The target is the protein component of ribonuclease P from a Chloroflexota bacterium, possibly a single domain of it, and the binder is a nanobody of 116 residues. Every structure and every change in binding described here is computed; nothing has been measured.

Target sequence: MLRPRANAAPRAASDQLEKLARKEDFERVRREGARWRGKYCVLNAARAPAQADEPHGLQTRVGYITTRAIGSAVKRNRARRLLQEAMRHLSDSIAPGWDIVLIAQPSIIAESARMQQVQDDLLWLLNKAHLIRTAPIAK

Starting nanobody: QVQLVESGGGLVRTGGSLRLSCAASGSSLSGLLTKWYRQAPGLQREWIATIISPDHADYASSVEGRFTGSRENEETVYLYLNNLEPEDTAVYYCEVFVVSQRRSYWGQGTQVTVSS

The two are predicted to dock like this:
Amino acid sequence: MLRPRANAAPRAASDQLEKLARKEDFERVRREGARWRGKYCVLNAARAPAQADEPHGLQTRVGYITTRAIGSAVKRNRARRLLQEAMRHLSDSIAPGWDIVLIAQPSIIAESARMQQVQDDLLWLLNKAHLIRTAPIAK
Amino acid sequence: QVQLVESGGGLVRTGGSLRLSCAASGSSLSGLLTKWYRQAPGLQREWIATIISPDHADYASSVEGRFTGSRENEETVYLYLNNLEPEDTAVYYCEVFVVSQRRSYWGQGTQVTVSS
Repeated sequence: MLRPRANAAPRAASDQLEKLARKEDFERVRREGARWRGKYCVLNAARAPAQADEPHGLQTRVGYITTRAIGSAVKRNRARRLLQEAMRHLSDSIAPGWDIVLIAQPSIIAESARMQQVQDDLLWLLNKAHLIRTAPIAK
Repeated sequence: QVQLVESGGGLVRTGGSLRLSCAASGSSLSGLLTKWYRQAPGLQREWIATIISPDHADYASSVEGRFTGSRENEETVYLYLNNLEPEDTAVYYCEVFVVSQRRSYWGQGTQVTVSS
């Protein structure tokens, strides 16, 4: 019996972001992407690879980087969780077809950033990068 | 459904000031993208400001330093226009993007006329 892709059923029909996990993809986004700096993170974005025959190649993928400048493993895990949760809140509005890398800045921990502040920072960055999906406007 | 109404426009002399408002009904403006645009006769609509929070506001270079946006409550965003010039004459529009709906809403516009 064929097993379909075995990842858990979507938690909600609205969760459309996939994980960017391959080292080559992180390196490509760093090399080719455009960057925007926020208060709590840097957003780096590049167009997803043009793999026309891949069924899900148009999905936006998100990767997260926390460096030792953030602090201990506990602090780095908290920074990652804040960014992940904020992106989940925004996921329905993110344009498809992009590879996004979010790099936590030390301020996210040093200033004890709250979820709403991180979400506002990400919304700002997504807007600056033209990554907010909008409905067509009738002429 | 979100309805937006701009108001506060009018006739003012060069160097004068106005306060425009964008009032929403049917949704809170907290944590939303509110953008201001203007359109002079015969020209394309021009972005002039984006307002999310006190720490996240951005302005077009043509108005930076003269225009300031603020959100005083969950239903109204203001745009303060200072040191107005005849070139600022236009219809001013607010646009609100509602993230959860992935949809933008527009007001009908408010006219600003700056006389020399």

Residues are numbered sequentially along each chain as shown. The starting design sits mainly on the target's helices, with W124 near the middle of the contact. From CDR1, L33 packs against target L123 and N127, and K35 hydrogen-bonds to N127. From CDR2, I52 lies against D120, L123 and W124, H56 packs on D121 and W124 and hydrogen-bonds to D121, and two aspartates form salt bridges: D55 with K39, and D58 with K128. CDR3 covers the other edge, where F97 touches S93 and I132, V99 meets L90 and L123, and R102 reaches D92, though with the like charge of R133 close by.

Trial 1 is F97M, in CDR3. This change is expected to make little difference, so the parent stays as it is. F97 packs on target S93 and I132, while M97 keeps only I132, and nearby V99 loses its packing on L123. Methionine is also nonpolar, which probably lets it stand in for the phenylalanine at this edge.

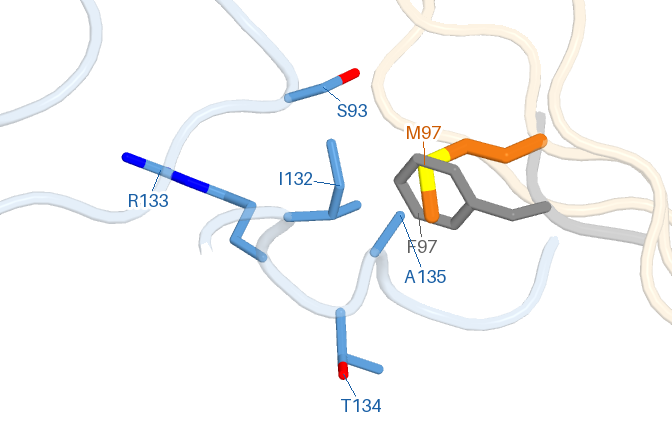
F97M, with the old side chain in gray, the new one in orange and target residues including S93, I132 and R133 in blue. Dashes in these pictures mark polar contacts in a single prediction; the text follows the consensus of the predictions, so the two can differ.

Trial 2 is D58I, in CDR2. It is expected to hurt, and the parent is kept. D58 packs on W124 and forms a salt bridge with K128. The model doesn't place I58 reliably enough to read its contacts, but isoleucine has no charge to offer the lysine, and that loss is the likely reason.

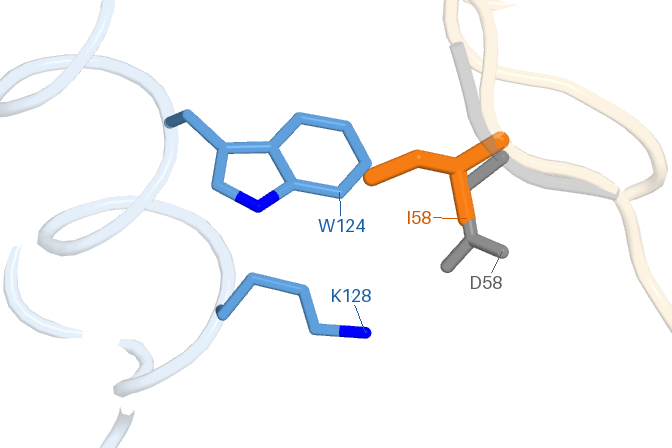
D58I, with the variant laid onto the parent's pose beside target W124 and K128.

Trial 3 is L33K, in CDR1. The prediction is that this change hurts, and the parent carries on unchanged. L33 packs on L123 and N127 of the target; the pose of K33 is too uncertain to interpret. A plausible reason is that a charged lysine is a poor replacement for a nonpolar side chain lying against a leucine.

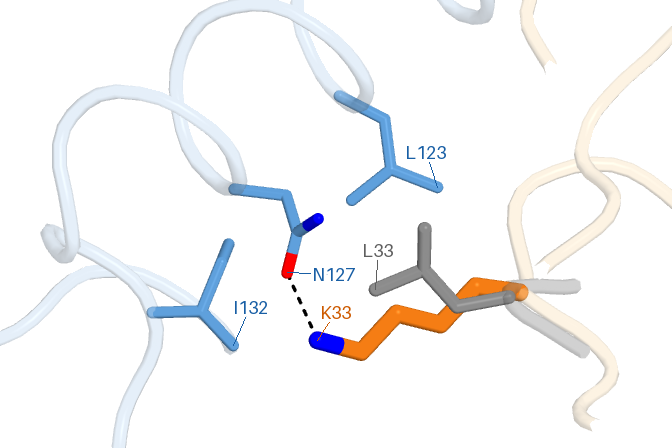
L33K, shown near target L123, N127 and I132.

Trial 4 is H56Y, in CDR2. It is expected to help, and the design carrying Y56 becomes the parent. H56 already packs on D121 and W124 and hydrogen-bonds to D121. Y56 keeps all of that and adds packing on D120. Tyrosine is larger than histidine and still polar at its tip, so it can probably cover more of this surface without giving up the hydrogen bond.

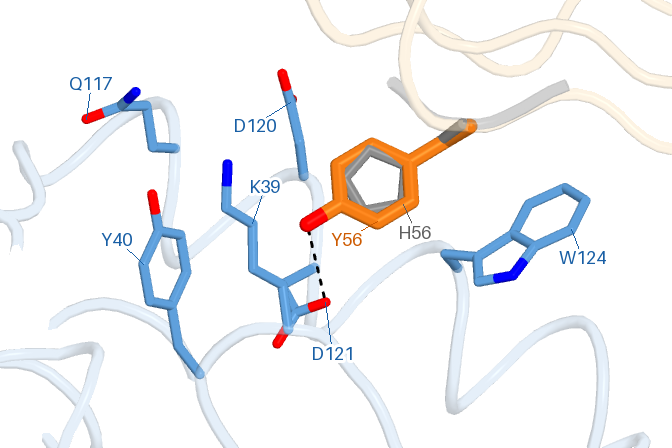
H56Y, shown among target residues including D120, D121 and W124.

Trial 5 is Y56D, at the same CDR2 position. It is expected to hurt badly, so Y56 stays. The tyrosine's contacts with D120, D121 and W124 have no dependable counterpart in the variant's model. Aspartate would bring a negative charge towards two target aspartates, and repulsion is the likely problem.

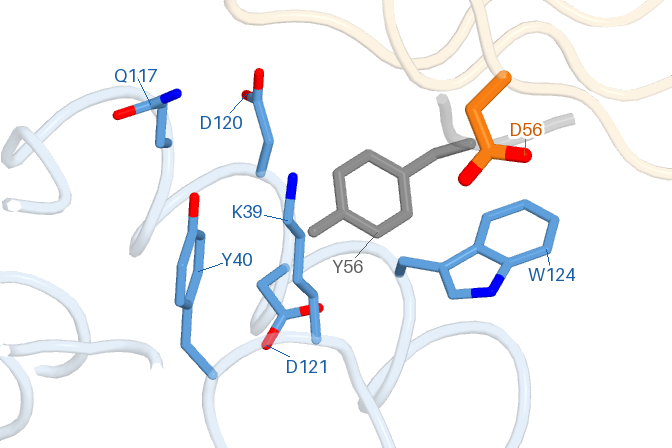
Y56D, with the variant laid onto the parent's pose near target D120, D121 and W124.

Trial 6 is S100R, in CDR3. Little change is expected, and the parent is retained. S100 only grazes target D92, and R100 makes no more than slight contact with H89, D92 and S93. An arginine near an aspartate could in principle gain from opposite charges, but the model shows no firm contact between them, which fits the flat result.

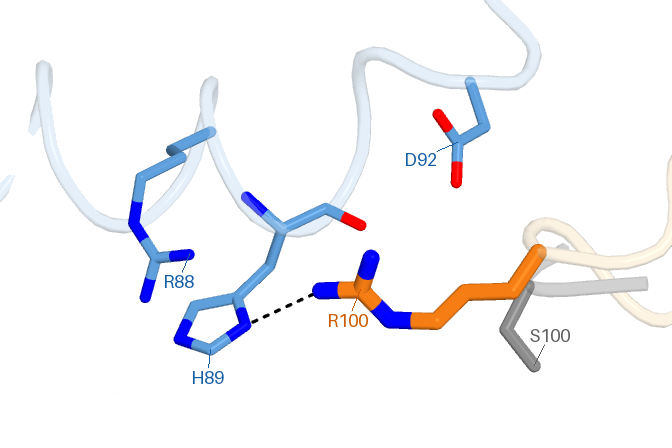
S100R, shown near target R88, H89 and D92.

Trial 7 is Y56L, in CDR2. This one is expected to hurt, leaving Y56 in place. The parent's tyrosine packs on D120, D121 and W124 and hydrogen-bonds to D121, whereas L56 has no pose that can be trusted. Leucine can offer nonpolar packing but no side-chain hydrogen bond, which probably suits a surface with two aspartates poorly.

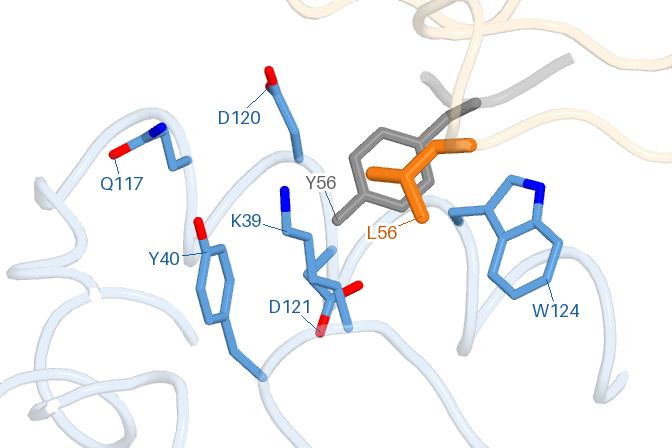
Y56L, shown among target residues including D120, D121 and W124.

Trial 8 is T50Y, in CDR2. It is expected to hurt, and the parent is unchanged. Both T50 and Y50 pack on target W124, so the listed contacts don't explain the loss. Tyrosine is much bulkier than threonine, and crowding is one possible cause.

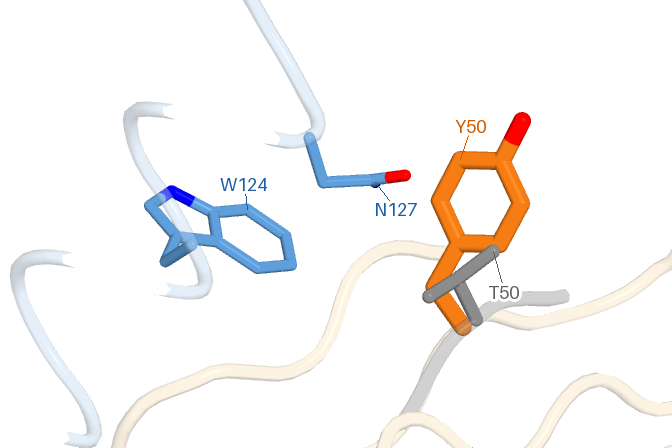
T50Y, shown beside target W124 and N127.

Trial 9 is L33F, in CDR1. The change is expected to hurt badly, so L33 remains. Phenylalanine is nonpolar like leucine, yet the model gives it no reliable position to replace the packing on L123 and N127. Since the nonpolar character is preserved, the larger ring is the more likely difficulty.

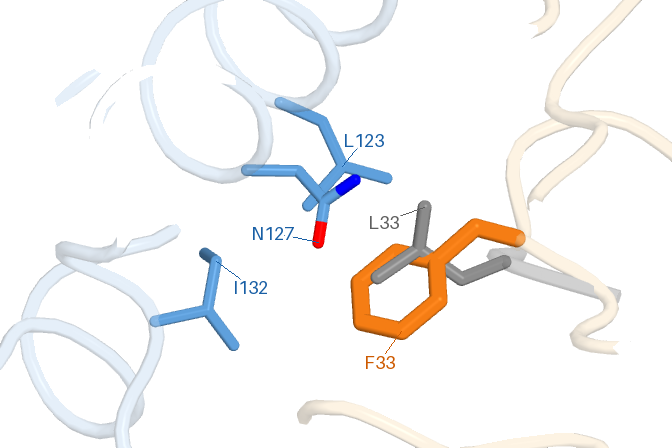
L33F, shown near target L123, N127 and I132.

Trial 10 is D58N, in CDR2. A large loss is predicted, and the parent keeps D58. Asparagine is nearly the same size as aspartate but neutral, so it can't form the salt bridge that D58 makes with K128. N58 itself isn't confidently placed, but so small a change in shape suggests that the charge is what matters.

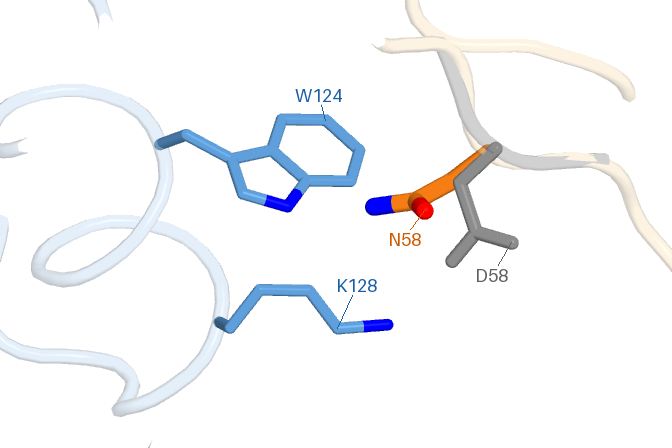
D58N, with the variant laid onto the parent's pose beside target W124 and K128.

Trial 11 is L33Y, in CDR1. It is expected to hurt badly, and the parent goes forward as before. Once more the packing of L33 on target L123 and N127 gives way to a side chain whose position can't be read with confidence. Tyrosine is bulkier than leucine and adds a polar group, either of which may fit poorly here.

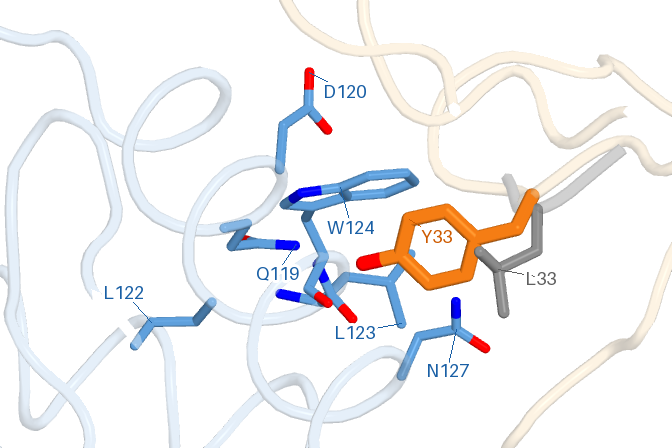
L33Y, with the variant laid onto the parent's pose near target residues including L123, W124 and N127.

Trial 12 is I52Y, in CDR2. It is expected to hurt badly, and I52 stays. The isoleucine lies against D120, L123 and W124, in the middle of the contact; no trustworthy pose is available for Y52. The likely reason is size, since an aromatic ring needs more room than isoleucine takes up.

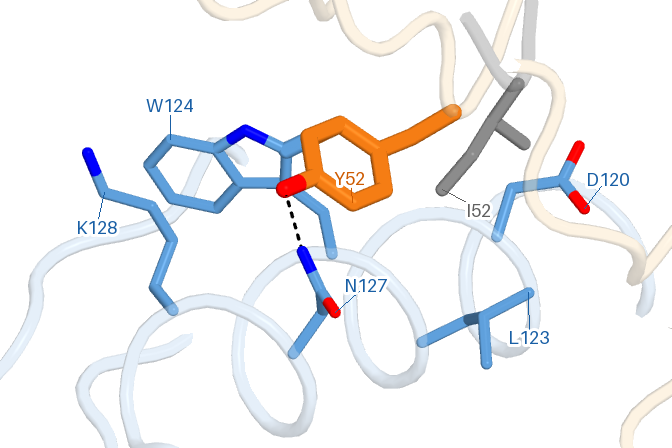
I52Y, shown among target D120, L123, W124, N127 and K128.

Trial 13 is A57T, in CDR2. It is expected to help, and the design with T57 becomes the parent. Residue 57 makes only slight contact with target W124 both before and after, so its own contacts don't account for the gain. The new model does show D55, two positions away, in a salt bridge with K39, which may contribute.

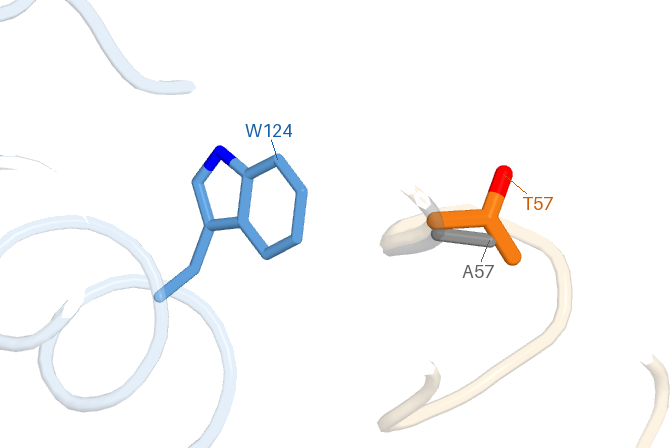
A57T, shown beside target W124.

Trial 14 is I52L, in CDR2. This change is expected to help, and L52 joins the parent. The contacts give a mixed picture. L52 keeps its packing on D120 and W124 but not on L123, and L33 now packs on W124 as well. In CDR3, V99 loses its backbone hydrogen bond to S93 and its packing on L123, and R102 no longer packs on S93. Leucine and isoleucine are equally nonpolar and alike in size, so a subtle difference in shape is the most that can be inferred.

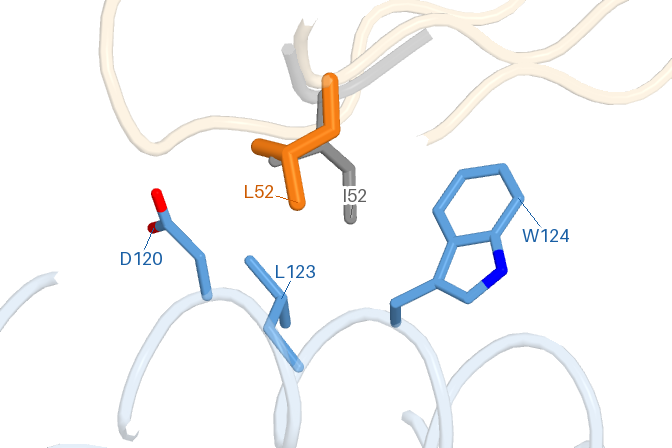
I52L, shown near target D120, L123 and W124.

Trial 15 is G31L, in CDR1. It is expected to hurt, so G31 is kept. The glycine only brushes Q116, D120 and L123, while L31 packs on L123, and L52 and V99 gain packing on that residue too. More contact therefore goes with a worse prediction, and the contacts don't say why. One possibility is that the loop tolerates a bulky side chain poorly where glycine has none.

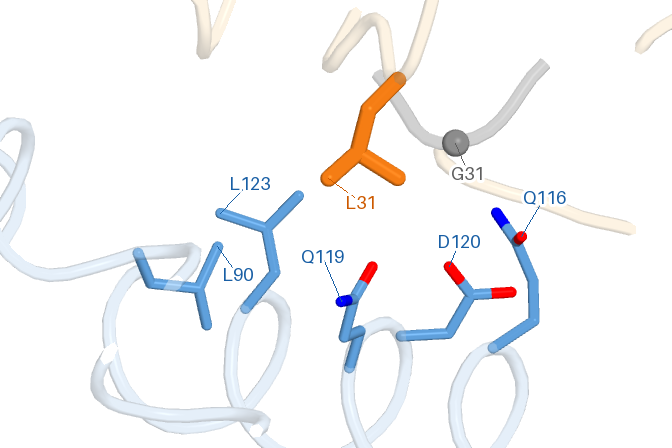
G31L, shown among target residues including L90, Q116, D120 and L123.

Trial 16 is D58I again, now made on the current parent. It is expected to hurt badly, and D58 stays. As before, the aspartate packs on W124 and pairs with K128, and the isoleucine has no confident pose. Losing the negative charge opposite a lysine remains the simplest explanation.

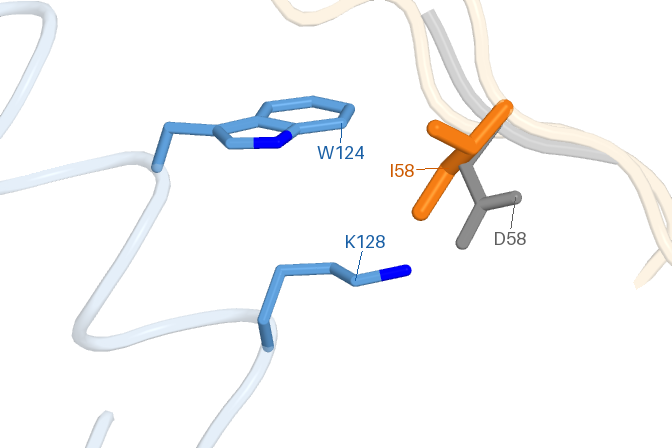
D58I on the later parent, with the variant laid onto the parent's pose beside target W124 and K128.

Trial 17 is S104N, in CDR3. It is expected to make almost no difference, and the parent stands. Both S104 and N104 make only marginal contact with target A135. Swapping one small polar residue for another at the rim probably leaves little to gain or lose.

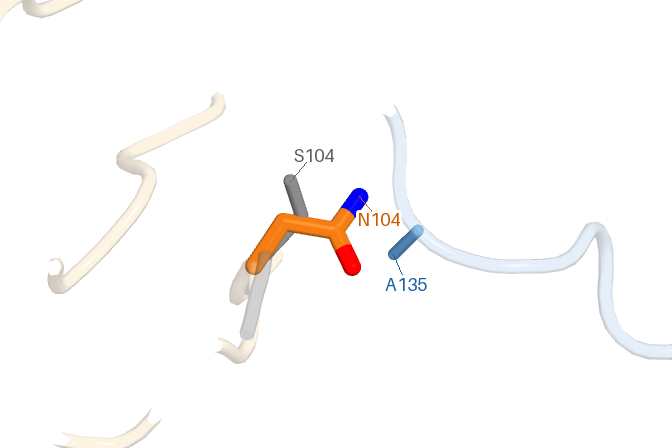
S104N, shown beside target A135.

Trial 18 is T50D, in CDR2. No clear change is expected, and T50 is retained. D50 still packs on W124 and adds a hydrogen bond to N127. L52 and V99 gain packing on L123, while L33 loses its own. These gains and losses may roughly cancel.

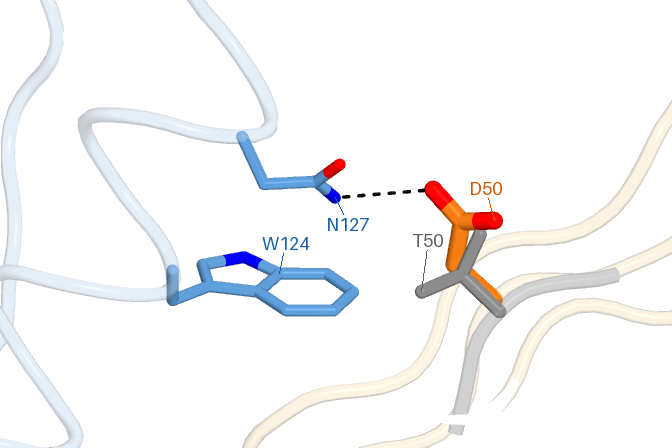
T50D, shown beside target W124 and N127.

The overall best is therefore the starting nanobody with H56Y, A57T and I52L, and together these are expected to help greatly relative to the start. Confidence in its modelled interface is only moderate.

Final nanobody: QVQLVESGGGLVRTGGSLRLSCAASGSSLSGLLTKWYRQAPGLQREWIATILSPDYTDYASSVEGRFTGSRENEETVYLYLNNLEPEDTAVYYCEVFVVSQRRSYWGQGTQVTVSS

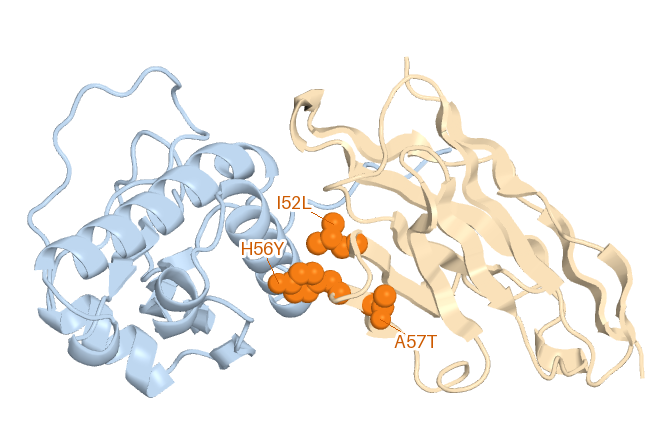
The whole final complex, with the target in pale blue, the binder in pale orange and the side chains that differ from the start as orange spheres.

The predictions favor a binder that centers CDR2 on the target's W124 and matches the charges around it. Position 58 wants a negative charge facing K128, since both neutral replacements tried there are expected to hurt. Position 56 favors tyrosine, which combines an aromatic ring with a hydrogen bond to D121; an acidic side chain beside D120 and D121 is best avoided, and a purely nonpolar one also falls short. Position 52 favors leucine over isoleucine and does poorly with tyrosine.

In CDR1, position 33 favors leucine over lysine, phenylalanine and tyrosine, so it seems to want a nonpolar side chain of modest size. Glycine at 31 and threonine at 50 are better not swapped for the bulky residues tried, though aspartate appears tolerable at 50. Threonine at 57 is favored for reasons its contacts leave unclear. The CDR3 edge looks more forgiving, as the changes tried at 97, 100 and 104 make little predicted difference. K35, D55 and R102 make polar contacts in the final model, with N127, K39, and D15 and D92 respectively, but no trial changes them, so their importance remains an open question.